# Point mutants of a helical minibinder against a DUF2154 protein

The site on this target, a DUF2154 domain-containing protein from the Terrabacteria group, posed a problem of grip. Its strands and loops were rich in glycine and alanine, which offer little side chain to hold, and its larger nonpolar residues shared the surface with hydroxyl and charged groups. A 74-residue helical minibinder had to suit both the shape and the mixed chemistry.

Target sequence: MSNAINQTIDVGFPEGEKLRLRIRVGGCRLRVRPGGGDRWVTGTYHDPTGTLPCRVVEDGSTLEITQGLNVSSLTGVFSGVPTLELTLGTAKPYRLVLEGGATESTLDLGGLPITDLELRQGAGKYEIDFSAPNPVMMDELDIDGGAFGLELRNLANANFREMEVDGGASSYTLDFGGNLVRPAEVKLSTGVSTVTIAIPSNTAAKVEAETMLGTIDVGDGFTKQEGAFWTAAAVAGGKPVLTIKAEVALGALRLRQTTPTQALPTGNAG

Starting binder sequence: LEEKIEKVAKLVIEKDAEYPYVFFEAFPKHGPKAKDKRKEATKESLEFLRKADYNNFEKLADKVVDIWIRILKQ

Computed backbone of the complex, before any changes:
Amino acid sequence: MSNAINQTIDVGFPEGEKLRLRIRVGGCRLRVRPGGGDRWVTGTYHDPTGTLPCRVVEDGSTLEITQGLNVSSLTGVFSGVPTLELTLGTAKPYRLVLEGGATESTLDLGGLPITDLELRQGAGKYEIDFSAPNPVMMDELDIDGGAFGLELRNLANANFREMEVDGGASSYTLDFGGNLVRPAEVKLSTGVSTVTIAIPSNTAAKVEAETMLGTIDVGDGFTKQEGAFWTAAAVAGGKPVLTIKAEVALGALRLRQTTPTQALPTGNAG
Amino acid sequence: LEEKIEKVAKLVIEKDAEYPYVFFEAFPKHGPKAKDKRKEATKESLEFLRKADYNNFEKLADKVVDIWIRILKQ
Repeated sequence: MSNAINQTIDVGFPEGEKLRLRIRVGGCRLRVRPGGGDRWVTGTYHDPTGTLPCRVVEDGSTLEITQGLNVSSLTGVFSGVPTLELTLGTAKPYRLVLEGGATESTLDLGGLPITDLELRQGAGKYEIDFSAPNPVMMDELDIDGGAFGLELRNLANANFREMEVDGGASSYTLDFGGNLVRPAEVKLSTGVSTVTIAIPSNTAAKVEAETMLGTIDVGDGFTKQEGAFWTAAAVAGGKPVLTIKAEVALGALRLRQTTPTQALPTGNAG
Repeated sequence: LEEKIEKVAKLVIEKDAEYPYVFFEAFPKHGPKAKDKRKEATKESLEFLRKADYNNFEKLADKVVDIWIRILKQ
């Protein structure tokens, strides 16, 4: 009989302001979903080995969830990882900090009132979807990673003012689907990478793209002017503009136009 | 030359995807010092690749990986 760890997580929103949720995973499959409503974090943790604890610490306005630390051997991380499944709430805004050593993570952050998002990832893969608009303004979306895959979907729904990606050697897909409701700035700098930037055809965007050694492959639908690649919506004017500065030192940068999945969301006529 | 560099970069990324072999030493380090190390590794990789003989792309990718591991461990 295994001495597996099975743990239920159920934490309400504390009183006070400037809430911060920090999730630190060492070797874990992480799944995050919206839908928590008035509960801040609900979910489950399962470790079939019984050796990788998950701690939940409430300290005033900060909630810290920490799983499996001090990974000194890469072999153990890949041989049978625990699963952490979390459902996040919407009753109060909060800052979200995600830190990972070596993990495969799938997150839907749609509709969550996130005021800042930090992603610090050593290795592994993150897939993050903003499936519905963030009801509050996000100040910064900051990604700092060493060696990992990153797929971000519906980024316009995140409602960020500024986004920064500082990567090492990885494959990145940044898809700016959703609805851009205010001007936003993106800075991306990677060392050795392939980067795909996808922008809906009806989003006003201006992309400065550079590589020191490598290729820049610009798909249909962009006009080069004033040192940048402009979407048709940016040329026409009258919409909030997504400004992107992307630098891939070694490798490839691909710029693509996509078909809007929500080009005219319901209720936009008013 | 730019297409040759893209091919080397793709091979480095493939080696990195064999997690976490290539960049593990950098994972616990974030912030300005880690960013400086990545910038230094990039600069040295560029200098190496500008002078390289492109007869064996796999060996060039191995060398870039070696440069990154060395610098990130400093």

All structures and binding effects here were computed, and none was measured. Each mutant carried one mutation in the binder and was compared with the baseline, the best design up to that point.

1. Ser45Gln lengthened a small polar residue in helix 3 that had only grazed target Leu250. The calculation disfavored it, and Ser45 stayed. The mutant could not be placed reliably on the target, but a longer amide may have fitted poorly beside the leucine.

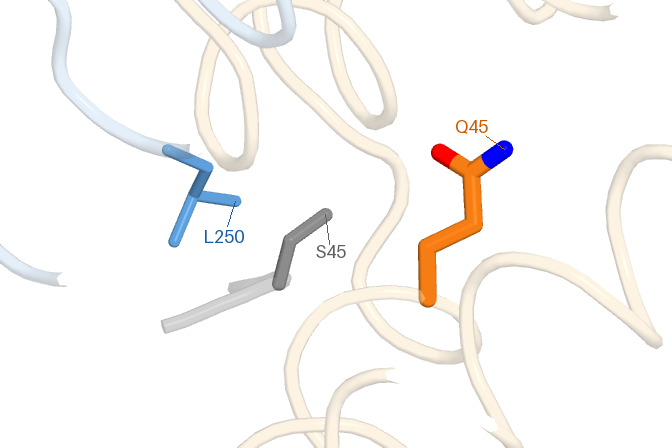
Ser45Gln overlaid on the baseline pose, with the old side chain in gray, the new one in orange and target Leu250 in blue. In every panel, a dashed line is a polar contact in that particular model; only those that persist from model to model count as bonds in the text.

2. Glu6Arg reversed a charge in helix 1, where the glutamate had hydrogen-bonded to target Thr215, rested against Thr215 and Ala252, and formed a salt bridge with Arg254. Predicted binding was weaker, so Glu6 was kept. No dependable pose emerged. The likely cost was trading attraction to target Arg254 for repulsion.

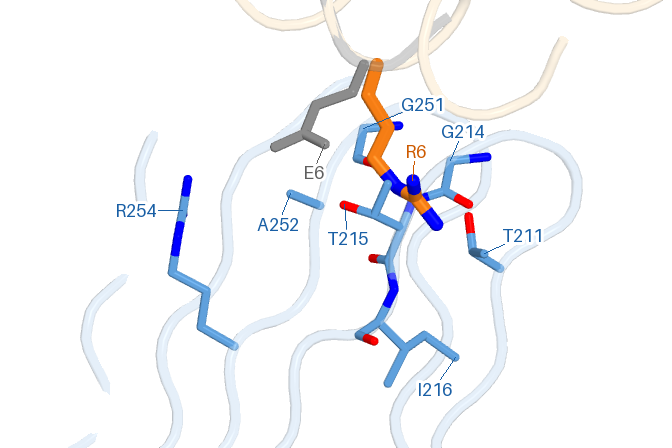
Glu6Arg overlaid on the baseline pose, near target Thr215, Ala252 and Arg254.

3. Leu49Phe put an aromatic ring in place of a helix 3 leucine that lay against target Leu250. The mutant came out behind in the prediction and was dropped. Its contacts were uncertain. Since both residues are nonpolar, the ring's size or flat shape was the probable difficulty.

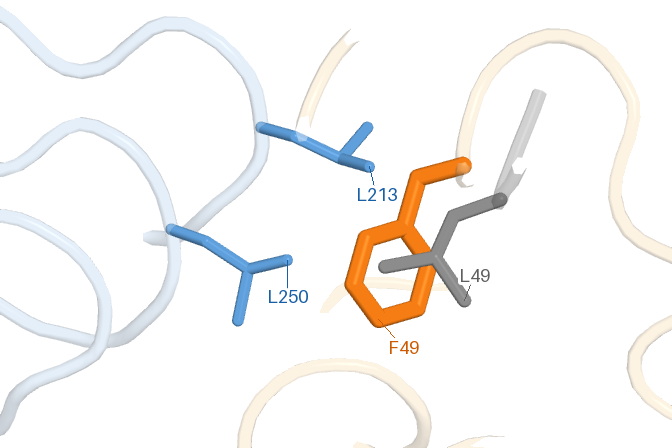
Leu49Phe with target Leu213 and Leu250.

4. Ile5Phe introduced a ring in helix 1, where the isoleucine had touched target Leu213. This was computed to be favorable, and the mutant became the baseline. Phe5 reached both Leu213 and Leu250 of the target, while binder Leu46 gained contact with target Ala249 and binder Arg50 with target Leu213. Fuller coverage of this nonpolar patch may have helped in this design, without implying that a ring as such was needed.

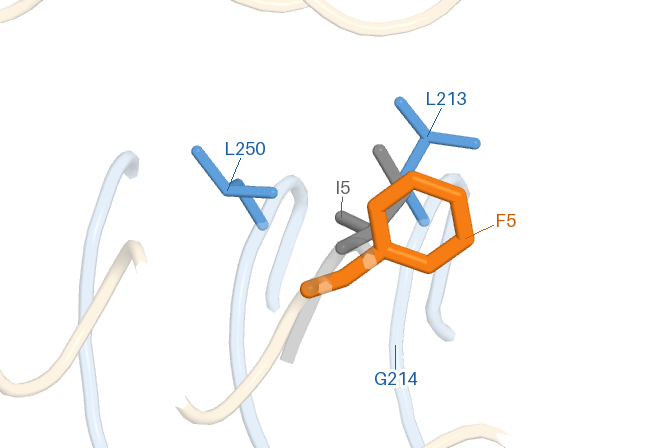
Ile5Phe with target Leu213, Gly214 and Leu250.

5. Leu46Tyr altered the helix 3 residue nestled against target Met212, Leu213 and Ala249. Predicted binding was much weaker, and the leucine remained. There was no trustworthy pose to inspect, but tyrosine plausibly crowded this nonpolar cluster or buried its hydroxyl without a partner.

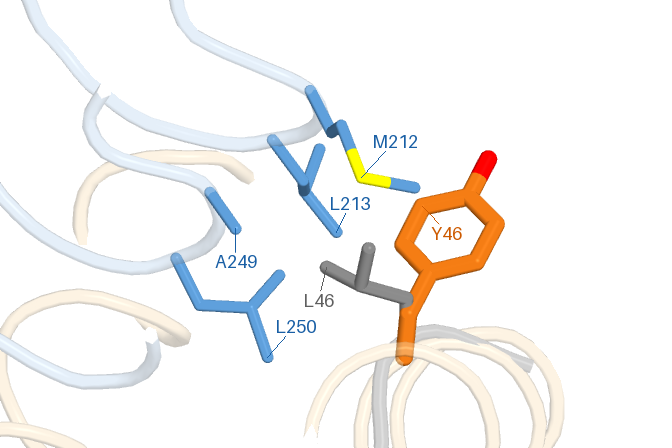
Leu46Tyr with target Met212, Leu213, Ala249 and Leu250.

6. Ile13Asn placed an amide in helix 1, where the isoleucine had lain across target Ser170, Ser193 and Thr194. The mutation was computed to be unfavorable and was not kept. Asn13 hydrogen-bonded to the backbone of target Ser170, Val192 and Thr194 and to the Thr194 side chain. Elsewhere, binder Phe23 lost contact with target Ala169, and binder Lys35 with target Asp144. The new bonds probably failed to repay the loss of nonpolar packing and the cost of stripping water from the amide.

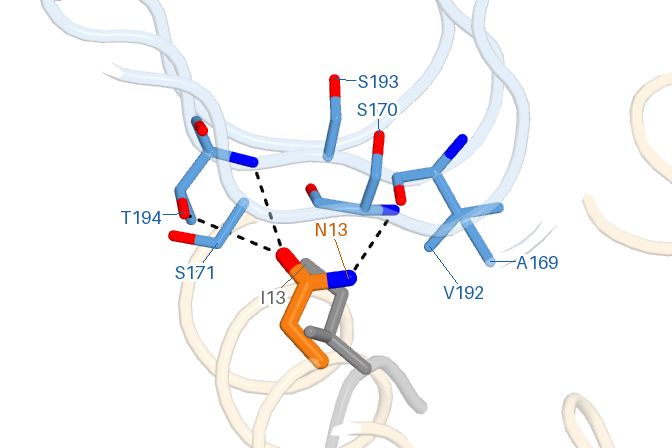
Ile13Asn with target Ser170, Val192, Ser193 and Thr194.

7. Ala9His exchanged a helix 1 methyl group, which sat against target Leu250, for a side chain bearing an imidazole ring. The calculation strongly disfavored it, leaving Ala9 in place. The complex could not be modelled with confidence. Alanine may have allowed the helix a close approach that histidine blocked.

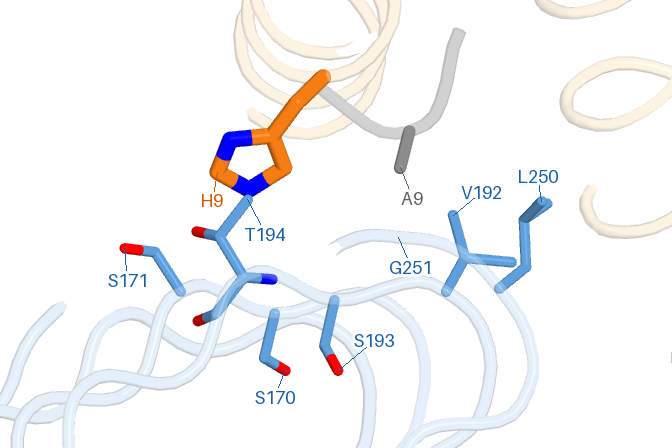
Ala9His overlaid on the baseline pose, near target Val192, Ser193, Leu250 and Gly251.

8. Lys29Tyr replaced a helix 2 lysine that had leaned on target Gly122. It came out far behind in the prediction, and the baseline was unchanged. With no reliable pose, and so little contact before, the size of the effect went unexplained. Either the lysine's flexibility or its charge could have mattered.

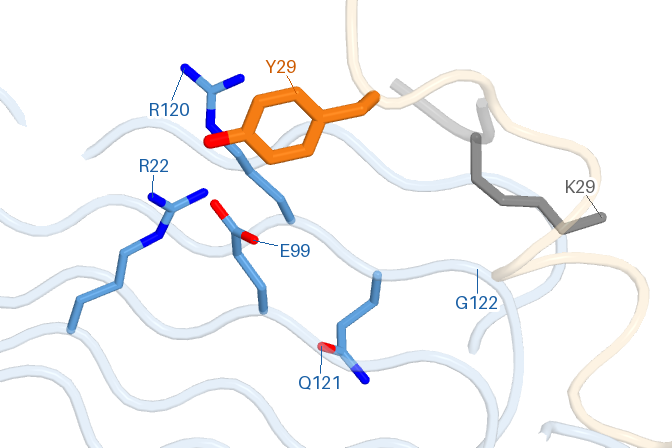
Lys29Tyr overlaid on the baseline pose, near target Glu99, Arg120, Gln121 and Gly122.

9. Ile13Arg put a long cationic side chain where the helix 1 isoleucine met target Ser170, Ser193 and Thr194. It was computed to be highly unfavorable, so Ile13 stayed. No convincing pose was found. Together with the asparagine result, this suggested that the spot suited a compact nonpolar residue despite the surrounding hydroxyl groups.

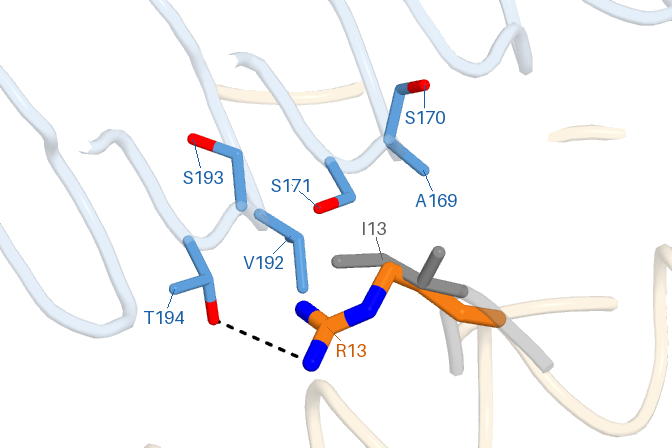
Ile13Arg with target Ser170, Val192, Ser193 and Thr194.

10. Pro28Phe changed a helix 2 proline that had made no consistent contact with the target. Predicted binding was stronger, and the mutation joined Ile5Phe in the baseline. Phe28 met target Val71 and Gly101, and neighboring binder Phe27 gained contacts with target Gly100, Gly101 and Arg120, although binder Lys35 parted from target Asp144. Added nonpolar surface and a more regular helix without proline were both plausible causes.

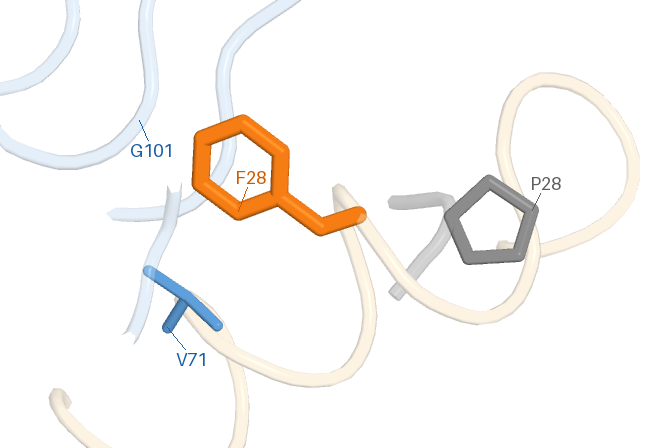
Pro28Phe with target Val71 and Gly101.

11. Phe5Lys brought a charge to the helix 1 position whose ring now rested on target Leu213 and Gly214. The mutant was heavily disfavored by the calculation, and Phe5 was retained. Its placement was uncertain, but an ammonium group would probably have found little to compensate for lost water on this nonpolar patch.

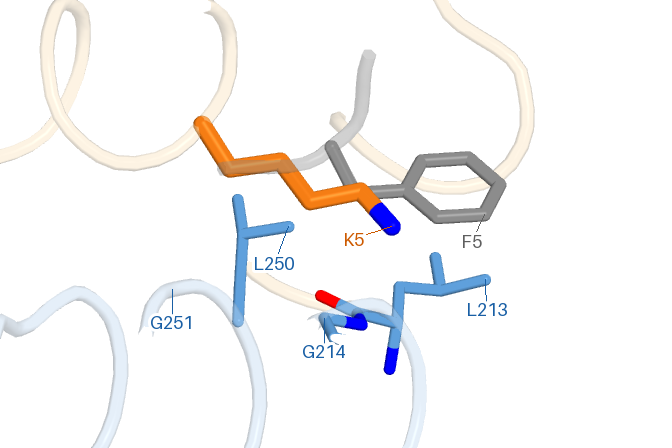
Phe5Lys with target Leu213, Gly214, Leu250 and Gly251.

12. Asp16Leu substituted a nonpolar side chain for a helix 1 aspartate that had no persistent target contact in the baseline. The mutant came out far ahead in the prediction and was carried forward. Leu16 only brushed target Ala169, while binder Phe24 gained contact with target Gly26 and binder Phe28 lost target Gly101. These small shifts did not explain so large a gain. Removing an unpaired charge near the interface, or stabilizing the helix, may have contributed.

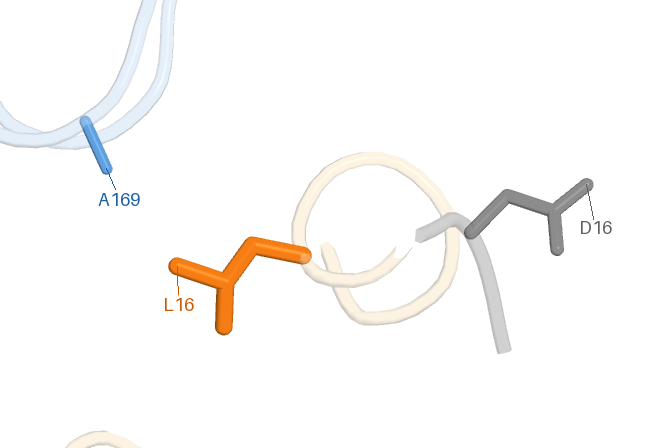
Asp16Leu near target Ala169, with the previous binder overlaid on the mutant's pose.

13. Tyr21Glu swapped a helix 2 ring, in contact with Leu74 and Phe78 on a target helix, for a carboxylate. Predicted binding was about the same, and the baseline kept Tyr21. Glu21 made only glancing contact with target Leu74, which suggested that the tyrosine's packing had added little overall.

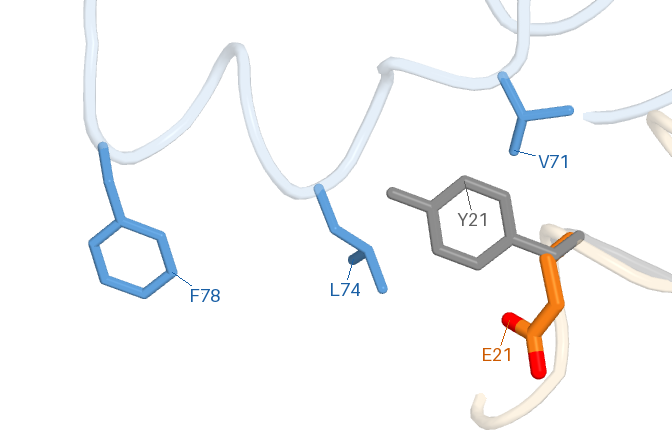
Tyr21Glu with target Val71, Leu74 and Phe78.

14. Phe5Val shrank the helix 1 residue covering target Leu213 and Gly214. The calculation found little difference, so Phe5 stayed. Val5 still touched target Leu213. Other contacts shifted both ways: binder Leu46 gained target Leu250 as binder Ala9 lost it, for example, and binder Arg38 formed a salt bridge with target Asp166. Given the lysine result, nonpolar character seemed to matter more than size in this baseline.

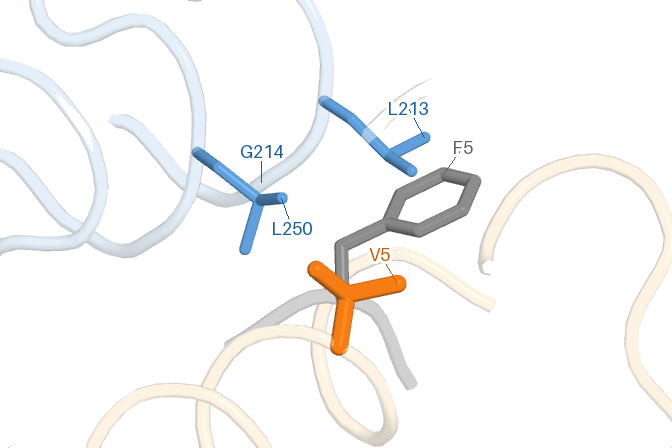
Phe5Val with target Leu213, Gly214 and Leu250.

15. Phe24Leu trimmed a helix 2 residue that spread over target Gly26, Asn70, Val71, Leu74, Gly101 and Ala102. It came out roughly level in the prediction and was not adopted. Leu24 held on to target Leu74, Gly101 and Ala102, while binder Tyr21 left target Leu74 and binder Arg38 lost a hydrogen bond to the target's Asp166 backbone. The smaller footprint apparently sufficed.

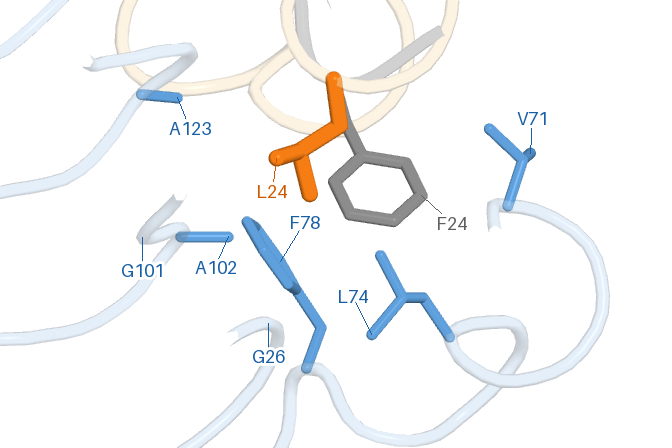
Phe24Leu with target Gly26, Val71, Leu74, Gly101 and Ala102.

16. Lys35Arg preserved the charge of a helix 3 residue that lightly touched target Asp144 and Asp166. The effect was computed to be about neutral, and Lys35 remained. Binder Arg35 and Arg38 both gained salt bridges to target Asp166, but binder Tyr21, Phe27 and Phe28 lost interactions with target Leu74, Arg120 and Leu69, respectively. Gains and losses may have cancelled.

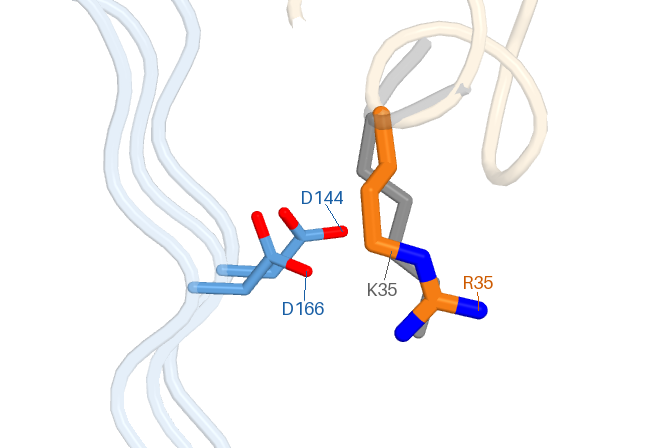
Lys35Arg with target Asp144 and Asp166.

17. Phe24Gln put an amide in place of the helix 2 ring lying on target Gly26, Asn70, Val71, Leu74, Gly101 and Ala102. Predicted binding hardly moved, and the baseline stood. Gln24 stayed against target Gly101 and Ala102 and hydrogen-bonded to the Gly26 backbone. Binder Phe28 picked up target Gly26 and Gly101, while binder Tyr21 lost target Phe78. The new bond and the neighboring ring may have made up for the missing phenylalanine.

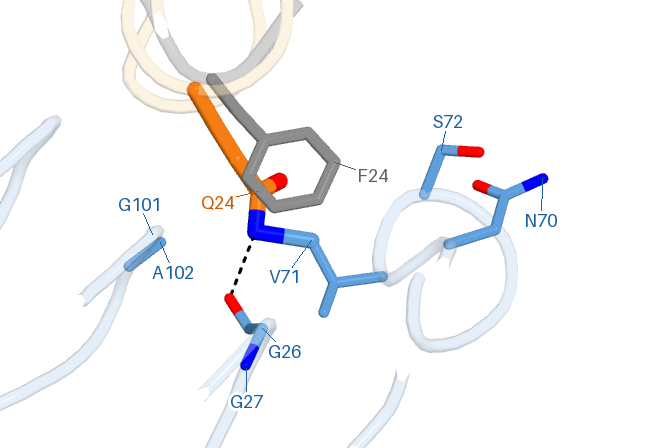
Phe24Gln with target Gly26, Asn70, Val71, Gly101 and Ala102.

The best design of the series was Ile5Phe/Asp16Leu/Pro28Phe. It came out far ahead of the starting binder in the prediction, and its interface was modelled with confidence.

Final binder sequence: LEEKFEKVAKLVIEKLAEYPYVFFEAFFKHGPKAKDKRKEATKESLEFLRKADYNNFEKLADKVVDIWIRILKQ

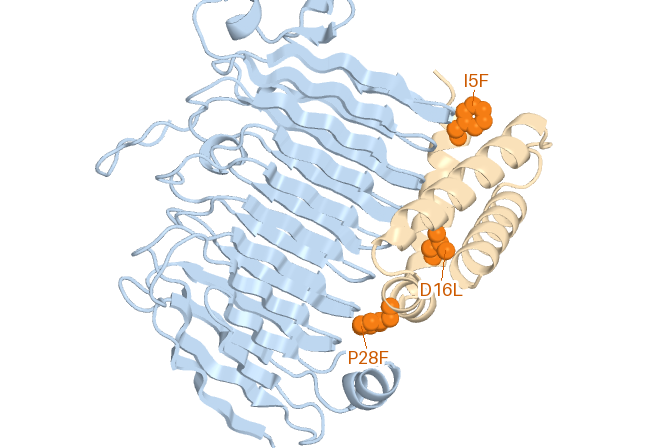
The whole final complex, with the target in pale blue, the binder in pale orange and the side chains of Ile5Phe/Asp16Leu/Pro28Phe as orange spheres.

Overall, the predictions favored closely fitted nonpolar side chains around target Leu213 and Leu250: alanine at binder position 9, leucines at 46 and 49, and a nonpolar residue at 5, where phenylalanine outranked isoleucine and was later matched by valine. They also favored isoleucine at binder position 13, leucine over aspartate at 16, phenylalanine over proline at 28, and glutamate at 6 opposite target Arg254.

In the final model, binder Phe23, Phe27 and Trp68 laid their rings on the target's glycine-rich stretches, and binder Arg38 paired with target Asp144, although no mutant tested these positions. Binder positions 21, 24 and 35 tolerated the replacements tried, and added polar bonds at 24 or 35 brought no net predicted gain. The changes to avoid, by these calculations, were bulkier side chains at binder positions 9, 45, 46 and 49, positive charge at 5, 6 or 13, asparagine at 13, and tyrosine at 29.